User: The target is small ribosomal subunit protein bS16 from the Patescibacteria group, and the binder is a nanobody.

Target: MLVIKLHRVGVRRKTFYRIVVVDKKVKKGGKNLDILGFWQPSKDYKKIDTTKVKSWQAQGAKLSKGVTALISQLHK

Starting nanobody: QVQLQESGGGLVQPGGSLRLSCAASGSDSIIYIMGWYRQVPGKERELVATIFIDGNAFFADSARGRFTISRGNAKNTVYLQMNNLKPEDTAVYYCWSLYYSGGFRDTWGQGTQVTVSS

Predicted structure:
């Protein structure tokens, strides 16, 4: 099952996220299938490759709630 | 495509310091994140520290307070200053980068060995 999700990096009080594509059937330690961008919440600083998001969705990837929310913010 | 070259690893006594360097080369790329992961044999690579193009830095718990990370202003170079080194810091340290070149991509360096032993 392909998922586009946020991968948290850092510690609780100071984190950012990588936006990654994973196959949930692959064991931990497997590589991400793709990387689509990043998000720094504290600065509201994000870059997302929406073309790649759409391409992965066409291949059956599901968006996490967090990724869905980020994408909805890009055009405002 | 971005290529990463590490340097600065070596053997050091407990309590000592090392400074790792990583130089990124490649044309027409925006390098948003550079940083360091480390790997002990038989384990997965783990985060040490990263720094964004805007200078904002992020650390694993094991690195906070002992390590600092900086980014060179002239070139896409990152430095990891490691102080008060302990035997458990022994690992291969890999430079990592997230960059944009017709799409987001990440890449790894070849790794540099850090050994903390008396």
């Amino acid at each position: 099952m392909l998922v586009i999700k946020l991968h948290r990096v850092g510690v609780r009080r100071k984190t950012f996220y990588r936006i990654v594509v994973v196959d949930k059937k692959v064991k931990k330690g497997g590589k991400n299938l793709d990387i689509l961008g990043f998000w720094q919440p504290s600065k509201d600083y994000k870059k997302i490759d929406t073309t790649k998001v759409k391409s992965w969705q066409a291949q059956g990837a599901k968006l996490s709630k967090g990724v869905t929310a980020l994408i909805s913010q890009l055009h405002k | 495509q971005v290529q990463l070259q590490e340097s600065g690893g070596g053997l050091v006594q407990p309590g000592g310091s090392l400074r790792l360097s990583c130089a990124a080369s490649g044309s027409d790329s925006i390098i948003y994140i550079m940083g360091w992961y480390r790997q002990v044999p038989g384990k997965e690579r783990e985060l040490v520290a990263t720094i964004f193009i805007d200078g904002n830095a992020f650390f694993a718990d094991s690195a906070r307070g002992r390590f600092t990370i900086s980014r060179g202003n002239a070139k896409n170079t990152v430095y990891l200053q490691m102080n008060n080194l302990k035997p458990e810091d022994t690992a291969v340290y890999y430079c990592w980068s997230l960059y944009y070149s017709g799409g987001f991509r990440d890449t790894w360096g070849q790794g540099t060995q850090v050994t903390v032993s008396s």

Where is the site?

Reply: It lies mainly on the target's strands, with neighboring loop and helix residues. All structures and outcomes here are predictions, unsupported by measured affinities. Numbering runs sequentially along each chain, not by an antibody scheme, and swaps are always in the nanobody.

User: Phe52 in CDR2 rests against target Phe16, Phe38 and Gln40, and Trp96 in CDR3 against target Arg18. What does Phe52Ser + Trp96Phe do?

Reply: It is predicted to be very harmful, leaving no reliable placement on the target. Serine probably cannot replace a ring among aromatic neighbors, though either swap could be responsible.

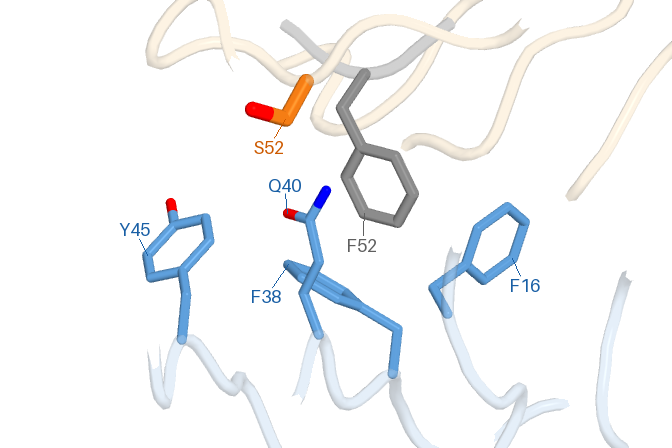
Phe52Ser beside target Phe16, Phe38 and Gln40, with the old side chain gray, the new one orange and target residues blue. Each close-up shows one of several predicted models, with close polar atoms joined by dashes; the text goes by what most predictions agree on, which may be fewer bonds.

User: And Asp54Arg + Phe104His? Asp54 forms a salt bridge with target Lys43. Phe104 in CDR3 covers target Leu36, Gly37, Phe38 and Lys47, with a backbone hydrogen bond to Lys52.

Reply: This is predicted to be severely harmful, and no convincing complex emerges. Arginine may repel the target's Lys43, and histidine may be too polar for its patch.

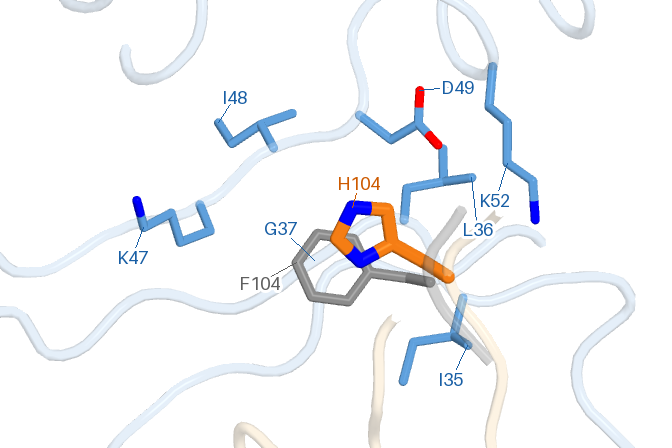
Phe104His overlaid on the earlier pose, near target Leu36, Gly37 and Lys47.

User: What about Thr50Ser + Phe59Leu? In CDR2, Thr50 only grazes target Phe16, and Phe59 target Gly10 and Val11.

Reply: The pair is predicted to be harmless but no better, so it is not kept. Ser50 settles against target Phe16 and Leu59 brushes Val11. Framework contacts with target Val11 and the backbone bond to Lys52 disappear, so gains and losses may cancel.

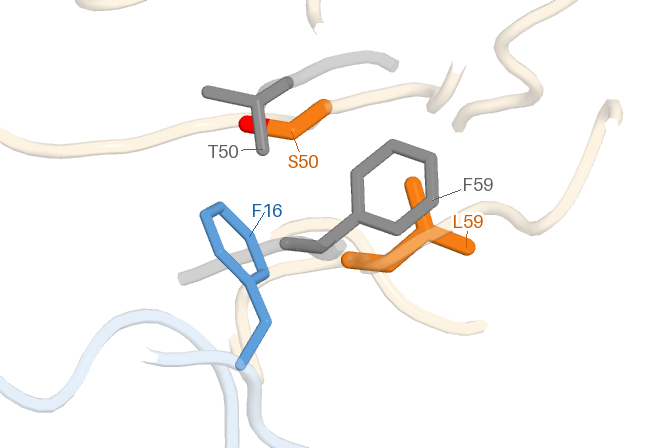
Thr50Ser + Phe59Leu with target Phe16.

User: Asn56 hydrogen-bonds to target Lys14 and Gln40 and touches Lys43, while Leu98 in CDR3 meets target Ile35 and Phe38. How does Asn56Asp + Leu98Gly fare?

Reply: The prediction is strongly harmful, with no dependable pose. Glycine removes a hydrophobic side chain and aspartate a hydrogen-bond donor; either could matter.

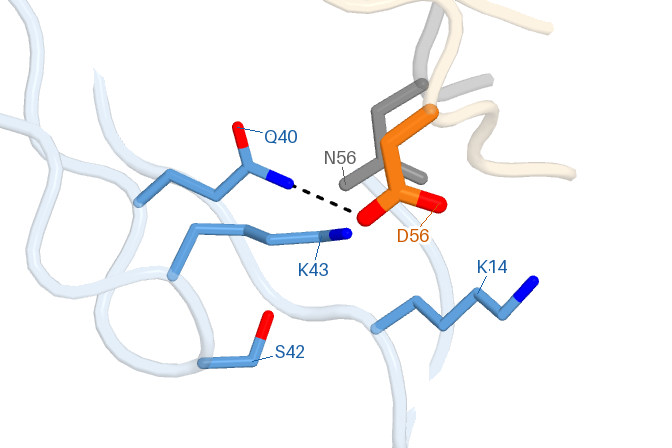
Asn56Asp near target Lys14, Gln40 and Lys43.

User: Phe52Ala + Phe104Met replaces two rings that touch target Phe38. What follows?

Reply: It is predicted to be very harmful, and the nanobody's position becomes uncertain. Shrinking residue 52 may again leave a gap, but methionine's share cannot be separated.

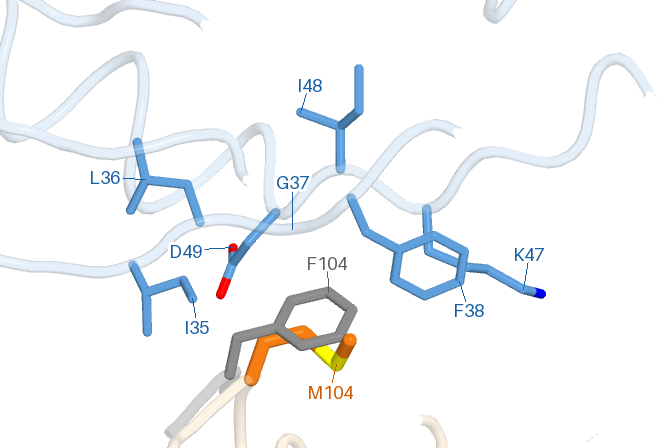
Phe104Met overlaid on the earlier pose, near target Leu36, Phe38 and Lys47.

User: And Ile53Lys + Phe58Asn in CDR2? Ile53 skims target Tyr45, while Phe58 lies across target Lys14, Thr15, Phe16 and Gln40.

Reply: Predicted to be helpful, this pair gives the best design so far. Lys53 still skims target Tyr45, and Asn58 leans on Lys14. Thr50 and Phe52 gain packing on target Phe16 and Tyr45 respectively, although Asp54's salt bridge and Asn56's bond to target Lys14 vanish. A smaller residue 58 may let the loop settle differently.

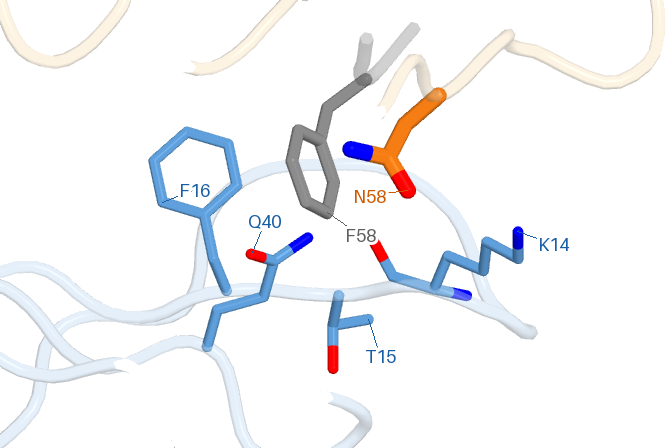
Phe58Asn beside target Lys14, Thr15, Phe16 and Gln40.

User: In that design, Asn56 touches target Lys43, and Asp106 in CDR3 makes a salt bridge with target Arg18 and touches Ile35. What of Asn56Lys + Asp106Trp?

Reply: It is predicted to be highly harmful, yielding no credible complex. Adding positive charge while removing an acid probably suits this basic surface poorly.

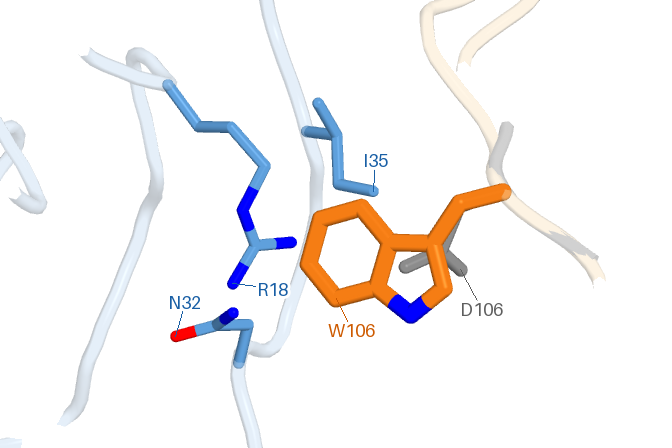
Asp106Trp overlaid on the earlier pose, near target Arg18 and Ile35.

User: Ala57 lightly touches target Lys14, and Leu98 still meets target Ile35 and Phe38. What does Ala57Thr + Leu98Ser do?

Reply: The swaps are predicted to be very harmful, with no settled placement. As with glycine, losing leucine's hydrophobic packing is a plausible cause.

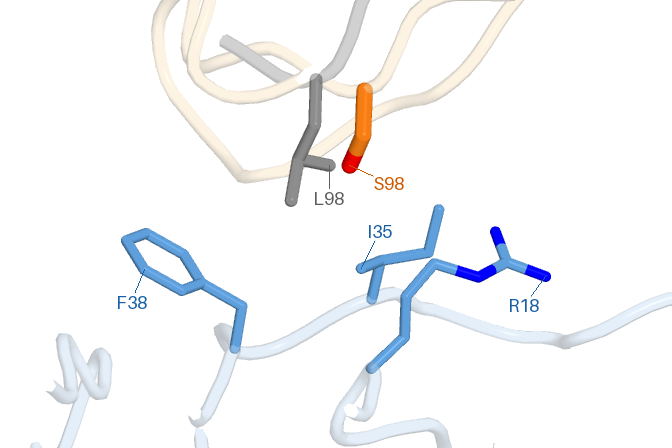
Leu98Ser beside target Arg18, Ile35 and Phe38.

User: And Thr50Val + Phe104Met? Thr50 now rests on target Phe16, while Phe104 spans target Ile35 through Phe38, plus Lys47 and Asp49.

Reply: This combination is predicted to be helpful and is carried forward. Val50 stays on target Phe16. Met104 contacts target Leu36, Gly37, Lys47 and Asp49, with backbone hydrogen bonds to Asp49 and Lys52. Valine may better match an aromatic neighbor, and flexible methionine may ease backbone bonding. That points toward Phe52Ala as the problem in the earlier methionine design.

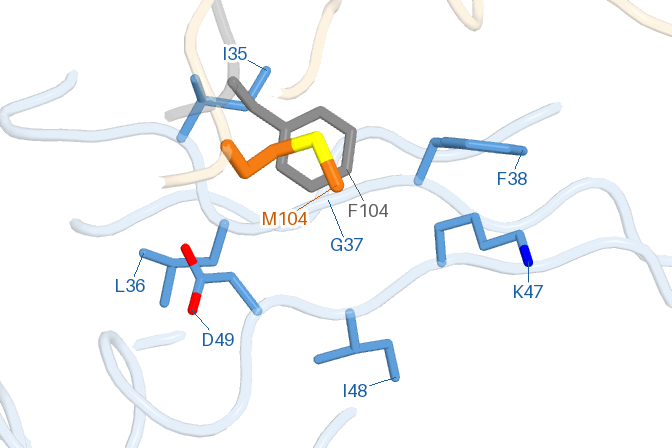
Phe104Met among target Leu36, Gly37, Lys47 and Asp49.

User: Asn58 now hydrogen-bonds to target Gln40 and the Lys14 backbone and touches Phe16. Arg105 grazes target Ile35. What about Asn58Ser + Arg105Pro?

Reply: A severely harmful effect is predicted, without a trustworthy pose. Serine may be too short for those bonds, or proline may distort the backbone beside Met104.

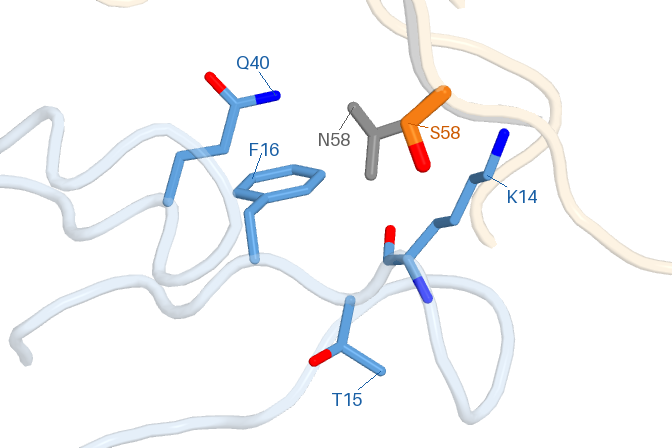
Asn58Ser overlaid on the earlier pose, near target Lys14, Phe16 and Gln40.

User: How about Phe52Leu + Leu98Tyr? Phe52 sits among target Phe16, Phe38, Gln40 and Tyr45, and Leu98 against target Ile35, Gly37 and Phe38.

Reply: That is predicted to be very harmful, and no clear arrangement results. Shape may count as well as hydrophobicity: leucine lacks a flat ring, and tyrosine may be too bulky.

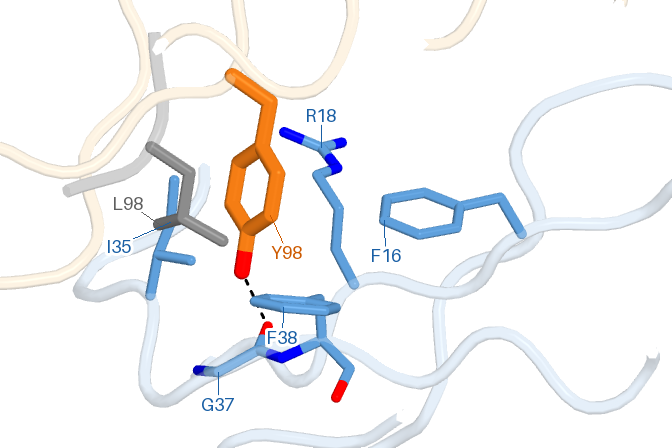
Leu98Tyr near target Ile35, Gly37 and Phe38.

User: Phe52Arg + Phe59Trp changes that same ring, along with Phe59, which has no consistent target contact. What happens?

Reply: The prediction is again strongly harmful, with the complex unresolved. A charge amid the target's aromatic cluster is the likelier cause.

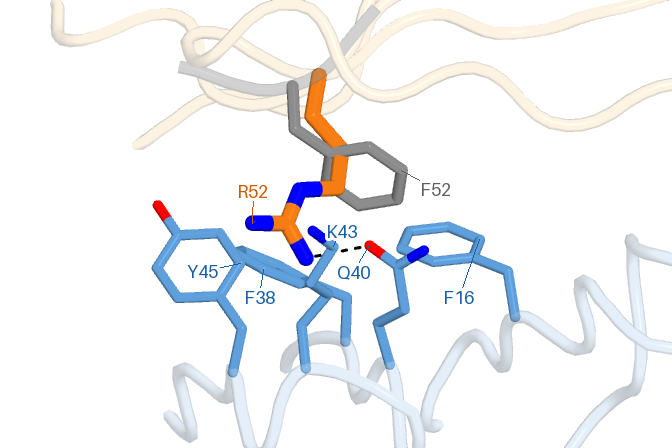
Phe52Arg among target Phe16, Phe38, Gln40 and Tyr45.

User: Asp54 now lies against target Tyr45, and Trp96 against target Arg18. What does Asp54Pro + Trp96Met do?

Reply: It is predicted to be helpful, making this the best design so far. Pro54 keeps the contact with target Tyr45, while Met96 makes no lasting contact. Proline may suit the aromatic ring or stiffen CDR2, but the contacts alone do not explain the gain.

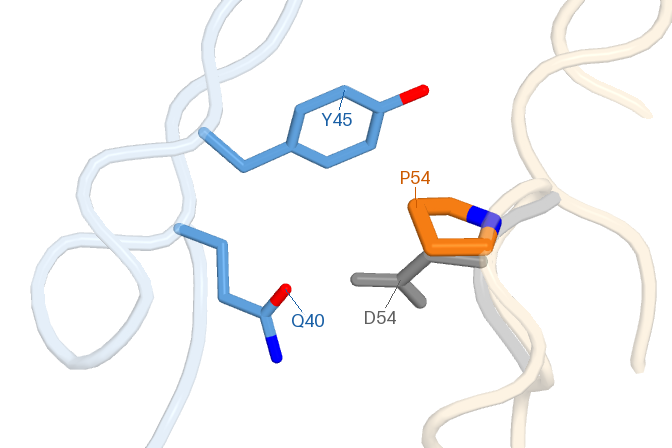
Asp54Pro beside target Gln40 and Tyr45.

User: And Asn56Gln + Met104His? Asn56 hydrogen-bonds to target Gln40 and touches Lys43. Met104 retains its packing and backbone bonds around target Asp49.

Reply: Together they are predicted to be very harmful, giving no reliable fit. Histidine at 104 again accompanies a large loss, perhaps through polarity, though glutamine's extra length could also disrupt bonding.

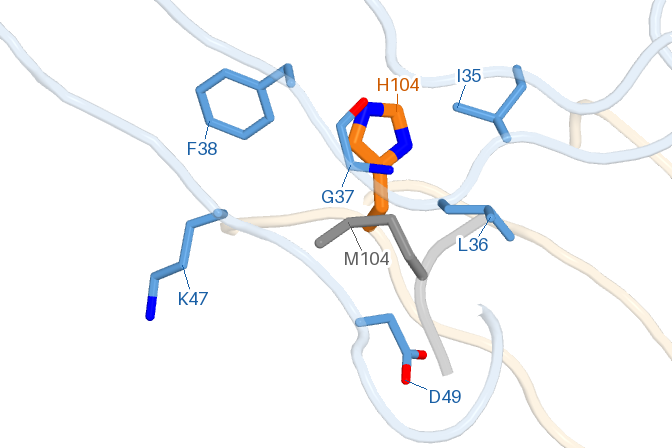
Met104His near target Leu36, Gly37, Lys47 and Asp49.

User: What about Phe52Met + Met104Lys, at the target's aromatic cluster and its Leu36 and Gly37 patch respectively?

Reply: This is predicted to be highly harmful, leaving the pose in doubt. Residue 52 probably needs its ring, and lysine may be repelled by target Lys47.

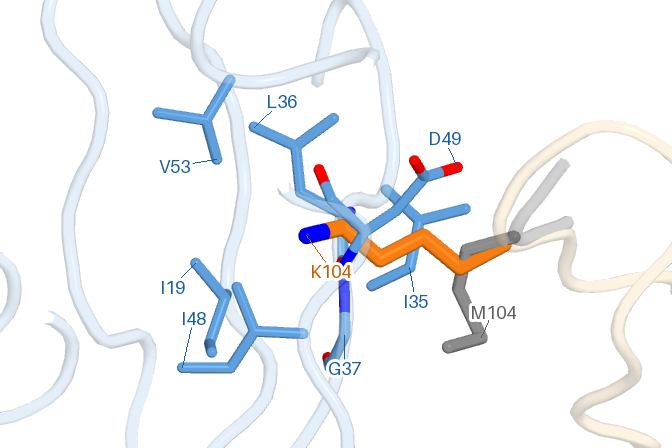
Met104Lys overlaid on the earlier pose, near target Leu36, Gly37 and Asp49.

User: With Pro54 on target Tyr45 and Asn56 bonded to target Gln40, how does Pro54Ala + Asn56Ile fare?

Reply: It is predicted to be harmful, though less drastically. Ala54 still touches target Tyr45, and Ile56 target Lys43, but the hydrogen bond is gone. That loss or a looser loop could explain it.

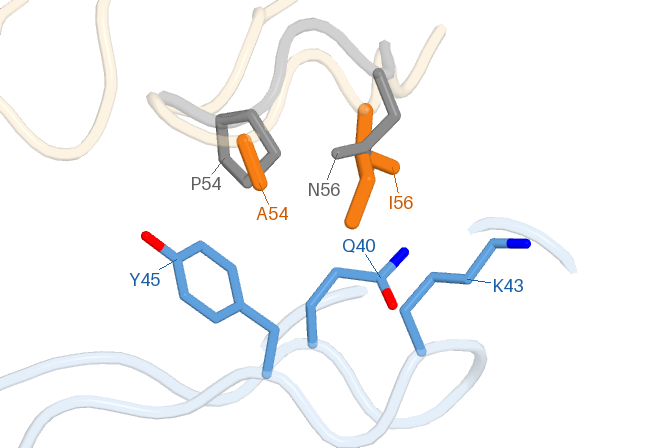
Pro54Ala + Asn56Ile with target Gln40, Lys43 and Tyr45.

User: And Pro54Gly + Met104Phe, changing the residue on target Tyr45 and the one bonded to target Asp49 and Lys52?

Reply: The pair is predicted to be harmful. Gly54 loses steady contact, and Phe104 adds target Ile35 and Phe38 but lacks both backbone bonds. Broader packing apparently does not offset those losses.

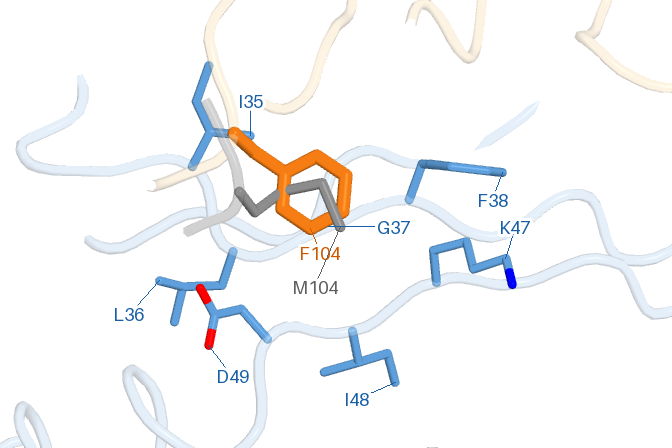
Met104Phe among target Ile35, Phe38, Lys47 and Asp49.

User: Which design is best overall?

Reply: The one carrying Thr50Val + Ile53Lys + Asp54Pro + Phe58Asn + Trp96Met + Phe104Met. It is predicted to be far better than the start, with a confidently modelled interface.

Final nanobody: QVQLQESGGGLVQPGGSLRLSCAASGSDSIIYIMGWYRQVPGKERELVAVIFKPGNANFADSARGRFTISRGNAKNTVYLQMNNLKPEDTAVYYCMSLYYSGGMRDTWGQGTQVTVSS

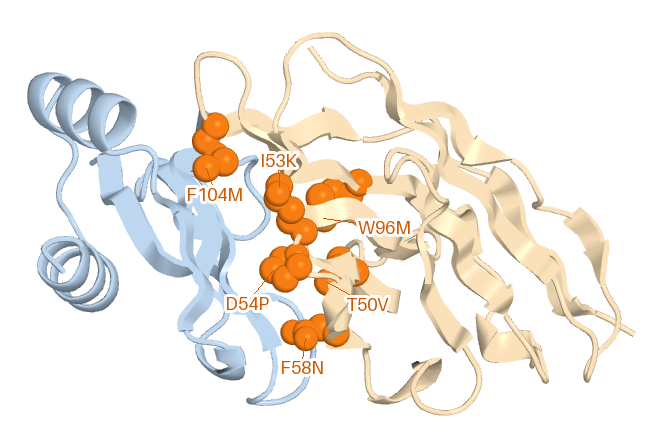
The final complex, with the target pale blue, the nanobody pale orange and changed side chains as orange spheres.

User: What does this target want from a binder?

Reply: The predictions favor a hydrophobic center: aromatic Phe52 among target Phe16, Phe38 and Tyr45, and medium-sized aliphatic Leu98 on target Ile35 and Phe38. The nanobody's Tyr32, Ile33 and Val50 add packing nearby. Compact, rigid Pro54 suits target Tyr45, while flexible, nonpolar Met104 lies on target Leu36 and Gly37 and makes backbone bonds.

Around that center they favor polar partners: Asn56 and Asn58 for target Gln40, and acidic Asp61 and Asp106 for target Arg12 and Arg18 respectively.

They disfavor replacing Phe52, Leu98 or Asn56, putting histidine or lysine at 104, and adding positive charge near target Lys43. Because every swap comes paired with another, each single-position preference remains an inference.